# Nanobody substitutions against a DUF4399 domain-containing protein

A loop lysine stood out on the target, a DUF4399 domain-containing protein from Gammaproteobacteria: the starting nanobody surrounded it with framework, CDR2 and CDR3 residues. All structures and binding effects here were computed predictions, not experimental measurements.

Target sequence: MKHSLLIKTLFAATLGLMFSLSSYAYGHAHVSIAYPKDGAVVQSPVVVKFSLEGMTLAPAGTGGPNSGHHHLIVDGELPDLKKPMGGSVTHFGKAQSETVLELAPGKHTLQLILGDKTHTPHMEPVISKKITITVK

Starting nanobody: QVQLQESGGGLVQAGGSLRLSCAASGSFSRKVDLGWYRQAPGKLRELVAAILTHPGNEYADSVKGRFTISRDNAKNTVYLQMNSLKAEDTAVYYCNAEVPIGGSRYDYWGQGTQVTVSS

Modelled complex:
């Protein structure tokens, strides 16, 4: 995990020769659910894999300004984006990039949002598309 | 509520070993994600080692091959075996549990134990 901060700094400097693309890293962070796919039919327990670009994945209570950790919304709506997240939003504060969910049969929605070290969404929120899956 | 208590810290010479323990007030389920963090003065807290329900144990690169995280479910205790200690390992070490409750996950932290590695 700490290597990513050092590598990011070095690679950001060396890759600056690709010009304007490096200037988008902080303001253009992107998060998605890499698996399962939207519309998938799966069995429980369900492996869910997260993908994060343009932001450093860091454990809760750690990390600098352009860092965060995944929060997963299962069968819910986006929380208040200006307050620390709690309740029905599930945080993965050890910088996990995947999890396993035990879900009842039927349709479920999944959506990711990044939180900073205090579990608060970033000033420019990093939110995935909501996907729907069917659990048999 | 889970209460966590660390022990086993202290002063040790470089190259030495320590084992940290973190006792919980209640049973850990298999779904609990456990970890050891450390914070040196003037530095950010960092995750050192974790037991994750999925995919498994993970370590910071700076401690791989030297530190081992483990748990004893019968004793409701998580351990950090620290070998080949270096001055750079000097920090307060904190135990953390992420406990799934009612569709959410909650953090519980210990008070910390000091590890000081002398040259």
């Amino acid at each position: 995990m700490k290597h990513s901060l050092l590598i990011k700094t070095l690679f950001a400097a060396t890759l600056g020769l690709m010009f304007s693309l490096s200037s988008y890293a902080y303001g253009h962070a992107h998060v998605s659910i890499a698996y399962p796919k939207d519309g998938a039919v799966v069995q429980s327990p369900v492996v869910v894999k997260f993908s994060l670009e343009g932001m450093t994945l860091a454990p809760a209570g750690t990390g600098g300004p352009n860092s965060g950790h995944h929060h997963l919304i299962v069968d819910g709506e986006l929380p208040d984006l200006k307050k620390p997240m709690g309740g029905s939003v599930t945080h993965f504060g050890k910088a996990q990039s995947e999890t396993v969910l035990e879900l009842a049969p039927g349709k479920h929605t999944l959506q990711l949002i990044l939180g900073d070290k205090t579990h608060t969404p970033h000033m420019e929120p990093v939110i995935s598309k909501k996907i729907t899956i069917t659990v048999k | 509520q889970v209460q966590l208590q660390e022990s086993g810290g202290g002063l040790v010479q470089a190259g030495g070993s320590l084992r940290l323990s973190c006792a919980a007030s209640g049973s850990f389920s298999r779904k609990v994600d456990l970890g050891w963090y450390r914070q040196a003065p003037g530095k950010l807290r960092e995750l050192v080692a974790a037991i994750l329900t999925h995919p498994g144990n993970e370590y910071a690169d700076s401690v791989k091959g030297r530190f081992t995280i483990s748990r004893d479910n019968a004793k409701n205790t998580v351990y950090l075996q620290m070998n080949s200690l270096k001055a750079e390992d000097t920090a307060v070490y904190y135990c953390n549990a992420e406990v799934p409750i009612g569709g959410s996950r909650y953090d519980y932290w210990g008070q910390g134990t000091q590890v000081t590695v002398s040259s």

Residues are numbered sequentially along each chain, without an antibody scheme. The lysine, target K94, lay in a loop running from T90 to S97, followed by a strand from E98 to E102. Every substitution was in the binder.

## E98Q+R105Q

Predicted binding after E98Q+R105Q was far weaker than for the starting design. In CDR3, binder E98 had formed a salt bridge with target K94, while R105 had rested on target T90, H91 and F92. The glutamines removed both charges, but no reliable pose emerged to show which loss mattered.

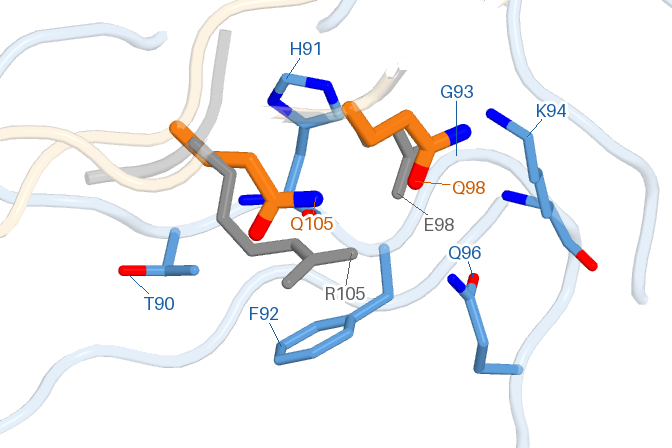
E98Q+R105Q laid onto the earlier pose, with old side chains gray, new ones orange, and target residues, including T90, F92 and K94, blue. Only one of the repeated predictions is pictured each time, with dashes for its possible hydrogen bonds; the text counts only contacts that most of the models share.

## H54L+E58K

The H54L+E58K variant was predicted to bind more strongly than the starting design and replaced it. In CDR2, L54 gave up histidine's hydrogen bond to target E98 but lay along target E98, T99 and V100. K58 donated a hydrogen bond to the target K94 backbone, where glutamate had made no lasting contact. Either gain may have outweighed binder D107's lost bond to target H119.

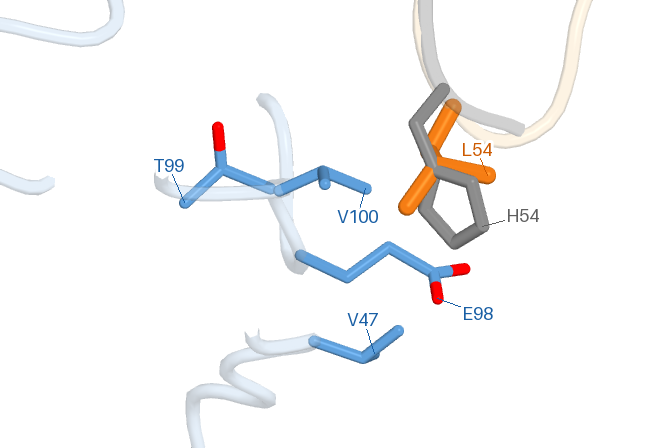
H54L beside target E98, T99 and V100.

## R105Q+D107T

R105Q+D107T was predicted to weaken binding greatly and was dropped. Binder R105 and D107 had hydrogen-bonded to target H91, the arginine through its partner's backbone. The shorter, neutral replacements may have loosened this hold, although the variant could not be placed with confidence.

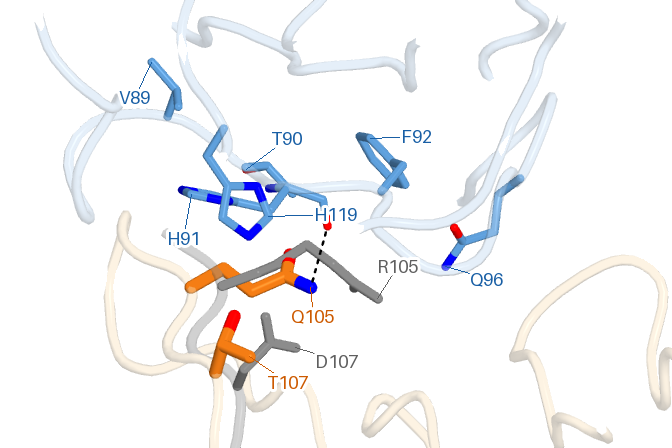
R105Q+D107T near target T90, H91 and F92.

## G103A+S104V

G103A+S104V was likely a wash, with about the same predicted binding, and was not kept. These CDR3 positions lost their hydrogen bonds to target T90 and the G87 backbone, and both new residues only grazed T90. Those bonds seemed dispensable.

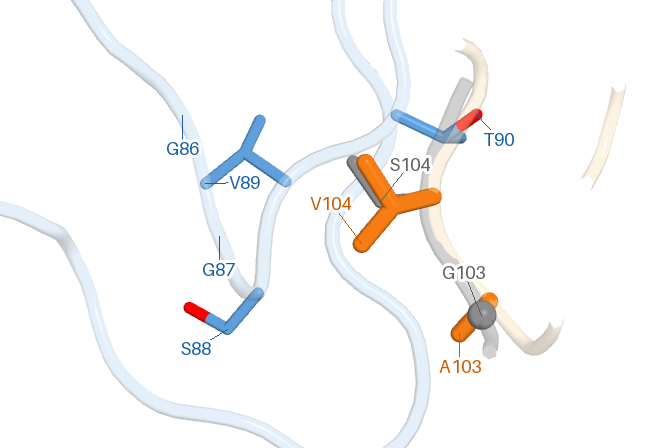
G103A+S104V beside target G87, V89 and T90.

## D33L+L52I+N96R+D107Q

Set against the best design so far, D33L+L52I+N96R+D107Q was far inferior in modelled binding. Binder D33, N96 and D107 had hydrogen-bonded to target Q96, K94 and H91, respectively, and L52 had leaned on K94 and Q96. An arginine beside target K94 could have been repelled, but no dependable pose confirmed this.

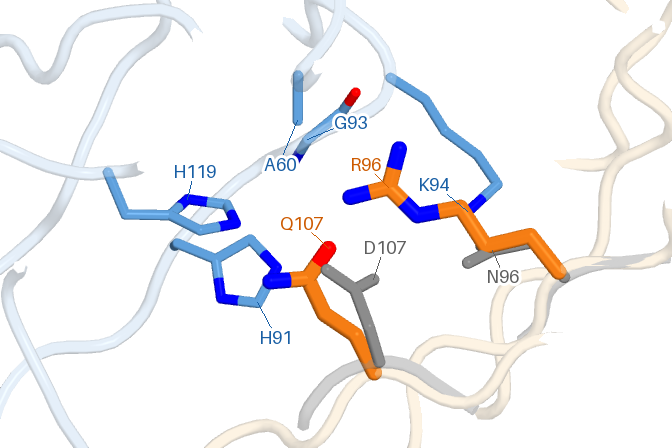
N96R+D107Q laid onto the earlier pose near target H91 and K94.

## K31R+R105Q

Computed binding after K31R+R105Q was weaker, so neither substitution was kept. R31 in CDR1 formed a salt bridge with target E102, which lysine had scarcely reached. Q105 still bonded to the target H91 backbone but lost F92, and binder G103 released target T90. The CDR3 losses probably outweighed the new charge pair.

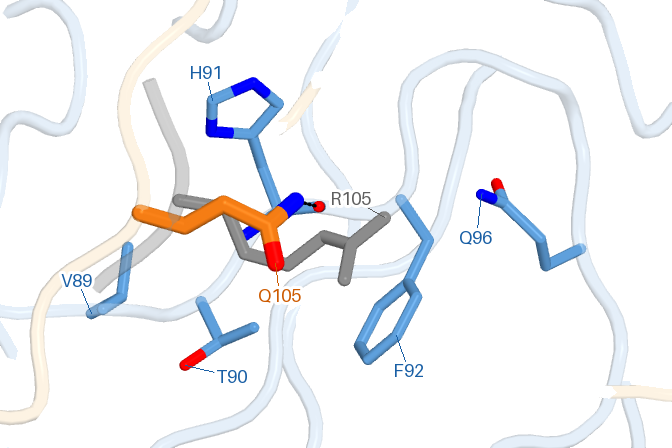
R105Q beside target T90, H91 and F92.

## K58V+R105K

The K58V+R105K variant was expected to bind far less strongly than the best design so far, and its placement was uncertain. Valine could not supply K58's side-chain hydrogen bond to the target K94 backbone. Lysine preserved the charge at binder position 105, but perhaps covered target T90 and F92 less well than arginine's flat guanidinium group.

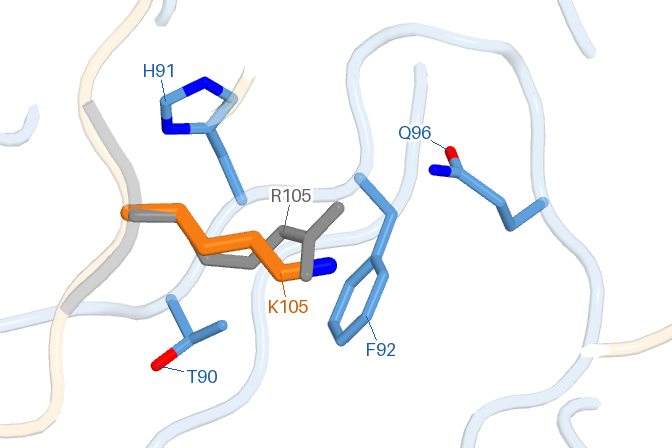
R105K near target T90, H91 and F92.

## P55E+K58V+S104T+R105K

In the calculations, P55E+K58V+S104T+R105K weakened binding sharply. Binder K58, S104 and R105 had bonded to the target backbone at K94, G87 and H91, whereas P55 had only brushed target E98. No credible complex formed, possibly because the variant again included K58V+R105K.

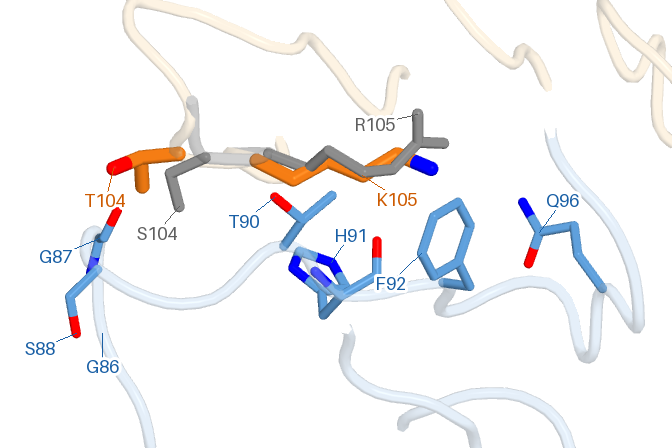
S104T+R105K laid onto the earlier pose near target G87, T90 and F92.

## P55E+E98D

P55E+E98D was a predicted improvement and was carried forward. Unlike proline, E55 in CDR2 lay against target Q96, S97 and E98 and hydrogen-bonded to the backbone of S97 and E98, a natural role for a carboxylate. The shorter binder D98 kept its bond to target Q96 but lost the K94 salt bridge.

Elsewhere, binder G103 traded target T90 for a backbone pairing with E102, R105 bonded to target T99, K31 met target V100, and K58 left the target K94 backbone. The gain may have come from this broader grip on the strand.

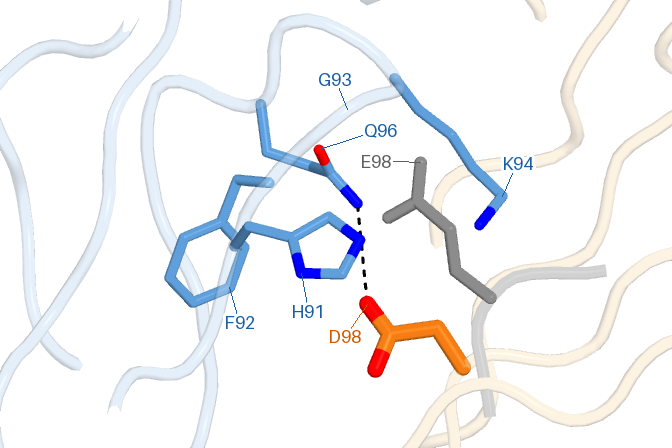
Binder E98D near target G93, K94 and Q96.

## G103V+R105Q

Compared with the best design so far, G103V+R105Q was inferior in predicted binding. V103 exchanged the backbone pairing with target E102 for nonpolar contact with target V74 and L103. Q105 bonded to the target H91 backbone but lost arginine's contacts with target F92, T99, V100 and L101, plausibly the greater cost.

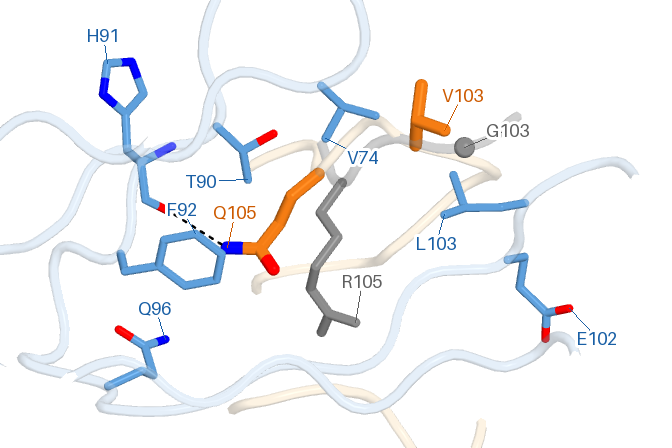
G103V+R105Q among target V74, T90, F92 and L103.

## K58D+R105L

Modelled binding after K58D+R105L was much weaker, with no trustworthy pose. Aspartate reversed the charge of a lysine that now bonded to the target A95 backbone. Leucine could not reproduce arginine's hydrogen bonds to target T99 and the V100 backbone. Losing either donor could have contributed.

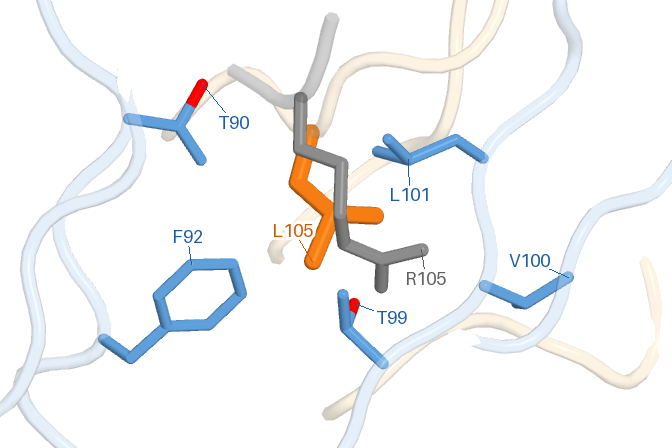
R105L laid onto the earlier pose near target T90, F92 and T99.

## L52M+L54P+G102D+D107T

The L52M+L54P+G102D+D107T variant was predicted to bind much less strongly than the best design so far. The binder's leucines had covered target K94, Q96, E98 and T99, and D107 had paired with target K94. Proline may have distorted CDR2, or D102 repelled target E102, but the pose was too uncertain to tell.

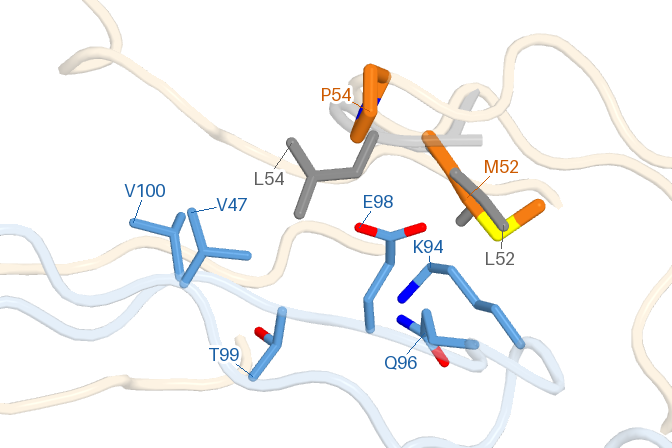
L52M+L54P laid onto the earlier pose near target K94, Q96, E98 and T99.

## F28I+G103V

F28I+G103V was predicted to strengthen binding, and both substitutions were kept. With R105 present, binder V103 nestled against target V74, L101 and L103, while its backbone bonded to target T90. Binder G102 took over the backbone pairing with target E102, and D98 regained its salt bridge to target K94. Position 28 in CDR1 made no persistent contact before or after, so valine's fit to the hydrophobic patch was the likelier, though unproven, cause.

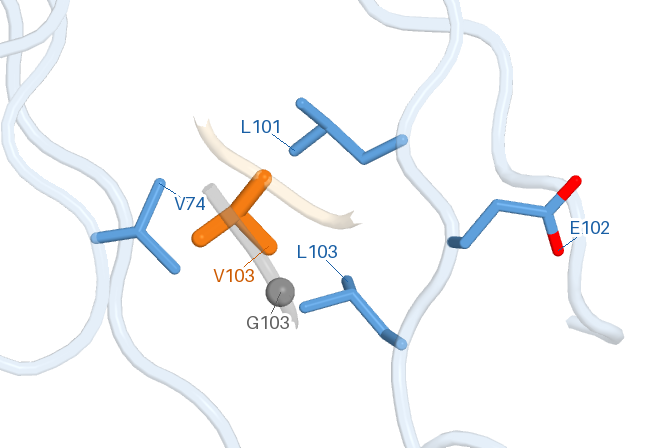
G103V beside target V74, L101, E102 and L103.

## S104T+R105Q

S104T+R105Q was a large predicted setback. T104, like serine, hardly met target T90. Q105 lost target F92 and T99 and bonded to the H91 backbone instead. Binder G102 also released target E102, and V103 lost target L101, suggesting that arginine had helped hold CDR3 against the strand.

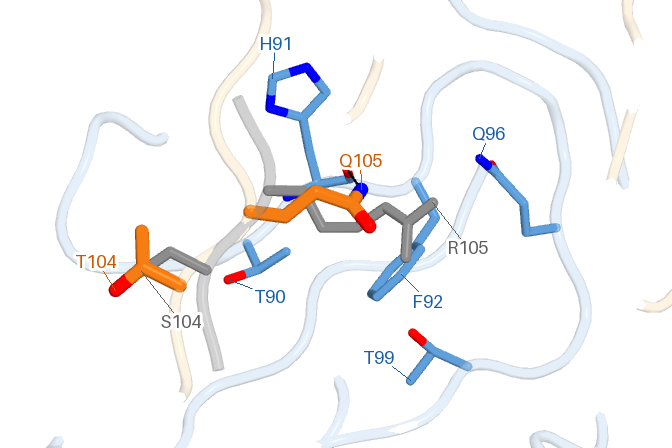
S104T+R105Q near target T90, H91, F92 and T99.

## L52W+R105S

Against the best design so far, L52W+R105S was far inferior in computed binding and had no convincing pose. Tryptophan may have crowded target K94 and Q96, where leucine had fitted. Serine was probably too short to span target T90, F92 and T99.

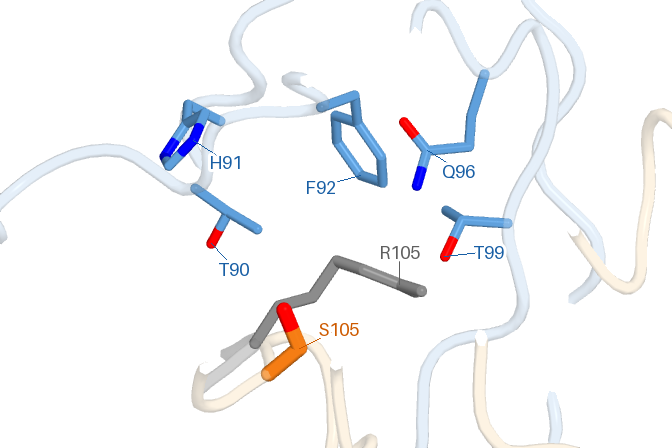
R105S laid onto the earlier pose near target T90, F92 and T99.

## K31R+T53L+P100I+I101V

Predicted binding after K31R+T53L+P100I+I101V was stronger, and the whole set was kept. R31 reached beyond lysine's glancing contact to form a salt bridge with target E102 and rest on target P45 and V100. Binder I100 newly pressed against target V100, L53 skimmed it, and V101 stayed off the interface. Better coverage of the strand apparently outweighed binder D98's lost bonds to target K94 and Q96, though no substitution was tested alone.

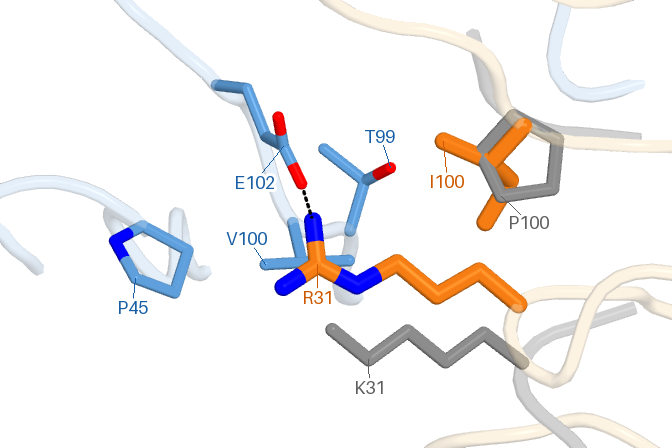
K31R+P100I beside target P45, V100 and E102.

## R31K+L52I+L54Y+R105Y

The R31K+L52I+L54Y+R105Y variant was expected to bind far less strongly than the best design so far. It replaced the arginines facing target E102 and F92 and reshaped the CDR2 side chains over target Q96 and E98. Without a settled pose, the contacts could not identify the cause.

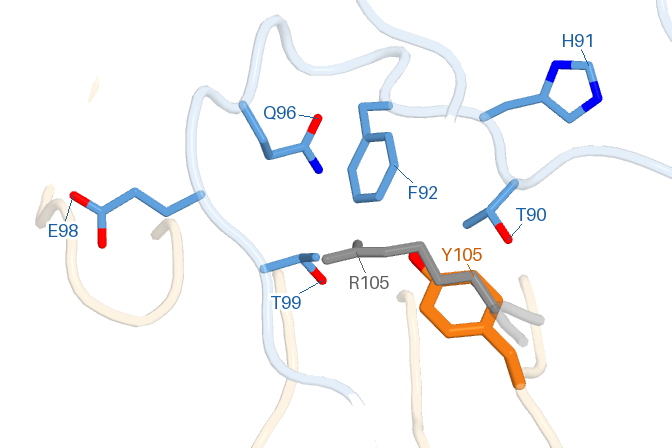
R105Y laid onto the earlier pose near target T90, F92 and T99.

## A50Q+L54F+N96E+D107N

A50Q+L54F+N96E+D107N was predicted to weaken binding and was dropped. Binder Q50 gained a bond to the target K94 backbone, E96 turned a hydrogen bond with K94 into a salt bridge, and F54 reached target V100, while N107 remained marginal. However, binder Y37, L44 and E55 lost their packing against target K94, G61 and E98, respectively. The new contacts may have disturbed a better existing fit.

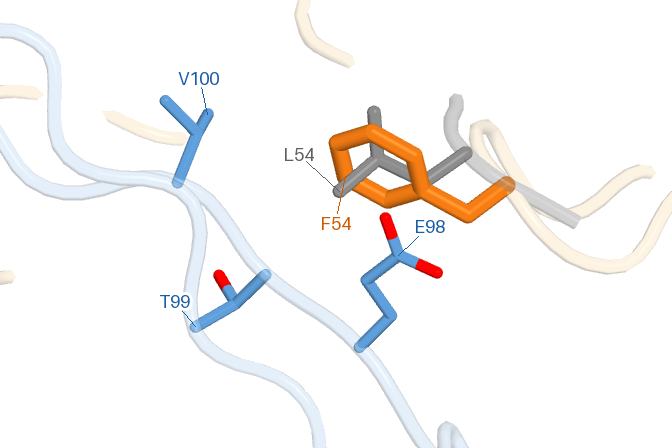
L54F beside target E98, T99 and V100.

## The final design and what the target favored

The best design overall came from the K31R+T53L+P100I+I101V variant and also carried H54L+E58K, P55E+E98D and F28I+G103V. Its predicted binding was far better than at the start, and its interface was modelled with confidence.

Final nanobody: QVQLQESGGGLVQAGGSLRLSCAASGSISRRVDLGWYRQAPGKLRELVAAILLLEGNKYADSVKGRFTISRDNAKNTVYLQMNSLKAEDTAVYYCNADVIVGVSRYDYWGQGTQVTVSS

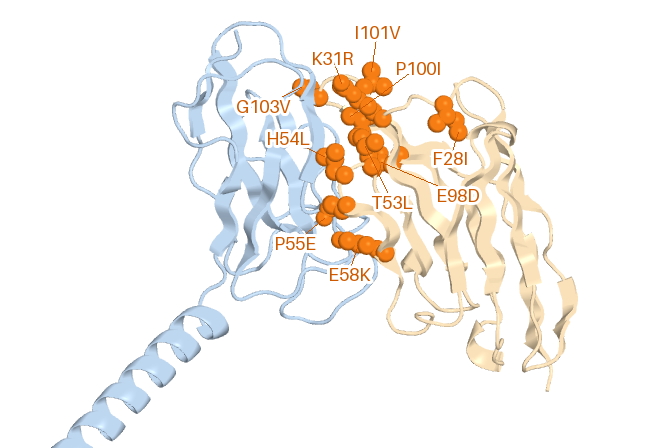
The final complex, with the target pale blue, the binder pale orange and side chains that differ from the start as orange spheres.

The predictions favored a binder that held both the target's K94 loop and the following strand. At the loop, binder Y37, L47 and L52 supplied aromatic and aliphatic packing around target K94, while binder N96, D33 and K58 hydrogen-bonded to target K94, Q96 and the A95 backbone. A salt bridge to K94 appeared optional.

Along the strand, the favored designs had glutamate at binder position 55 for the target S97 and E98 backbone, and arginine at 31 for target E102. Aliphatic side chains covered the rest: leucine at 54 on target E98 and T99, isoleucine at 100 on target V100, and valine at 103 on target V74, L101 and L103.

Most consistently, the predictions favored arginine at binder position 105, linking target T90 and F92 with T99. Every variant with glutamine, lysine, leucine, serine or tyrosine there fared worse. The predictions also argued against replacing binder L52, N96 or D107, or placing proline or a large aromatic residue at 54, although each of these was tried only alongside other substitutions.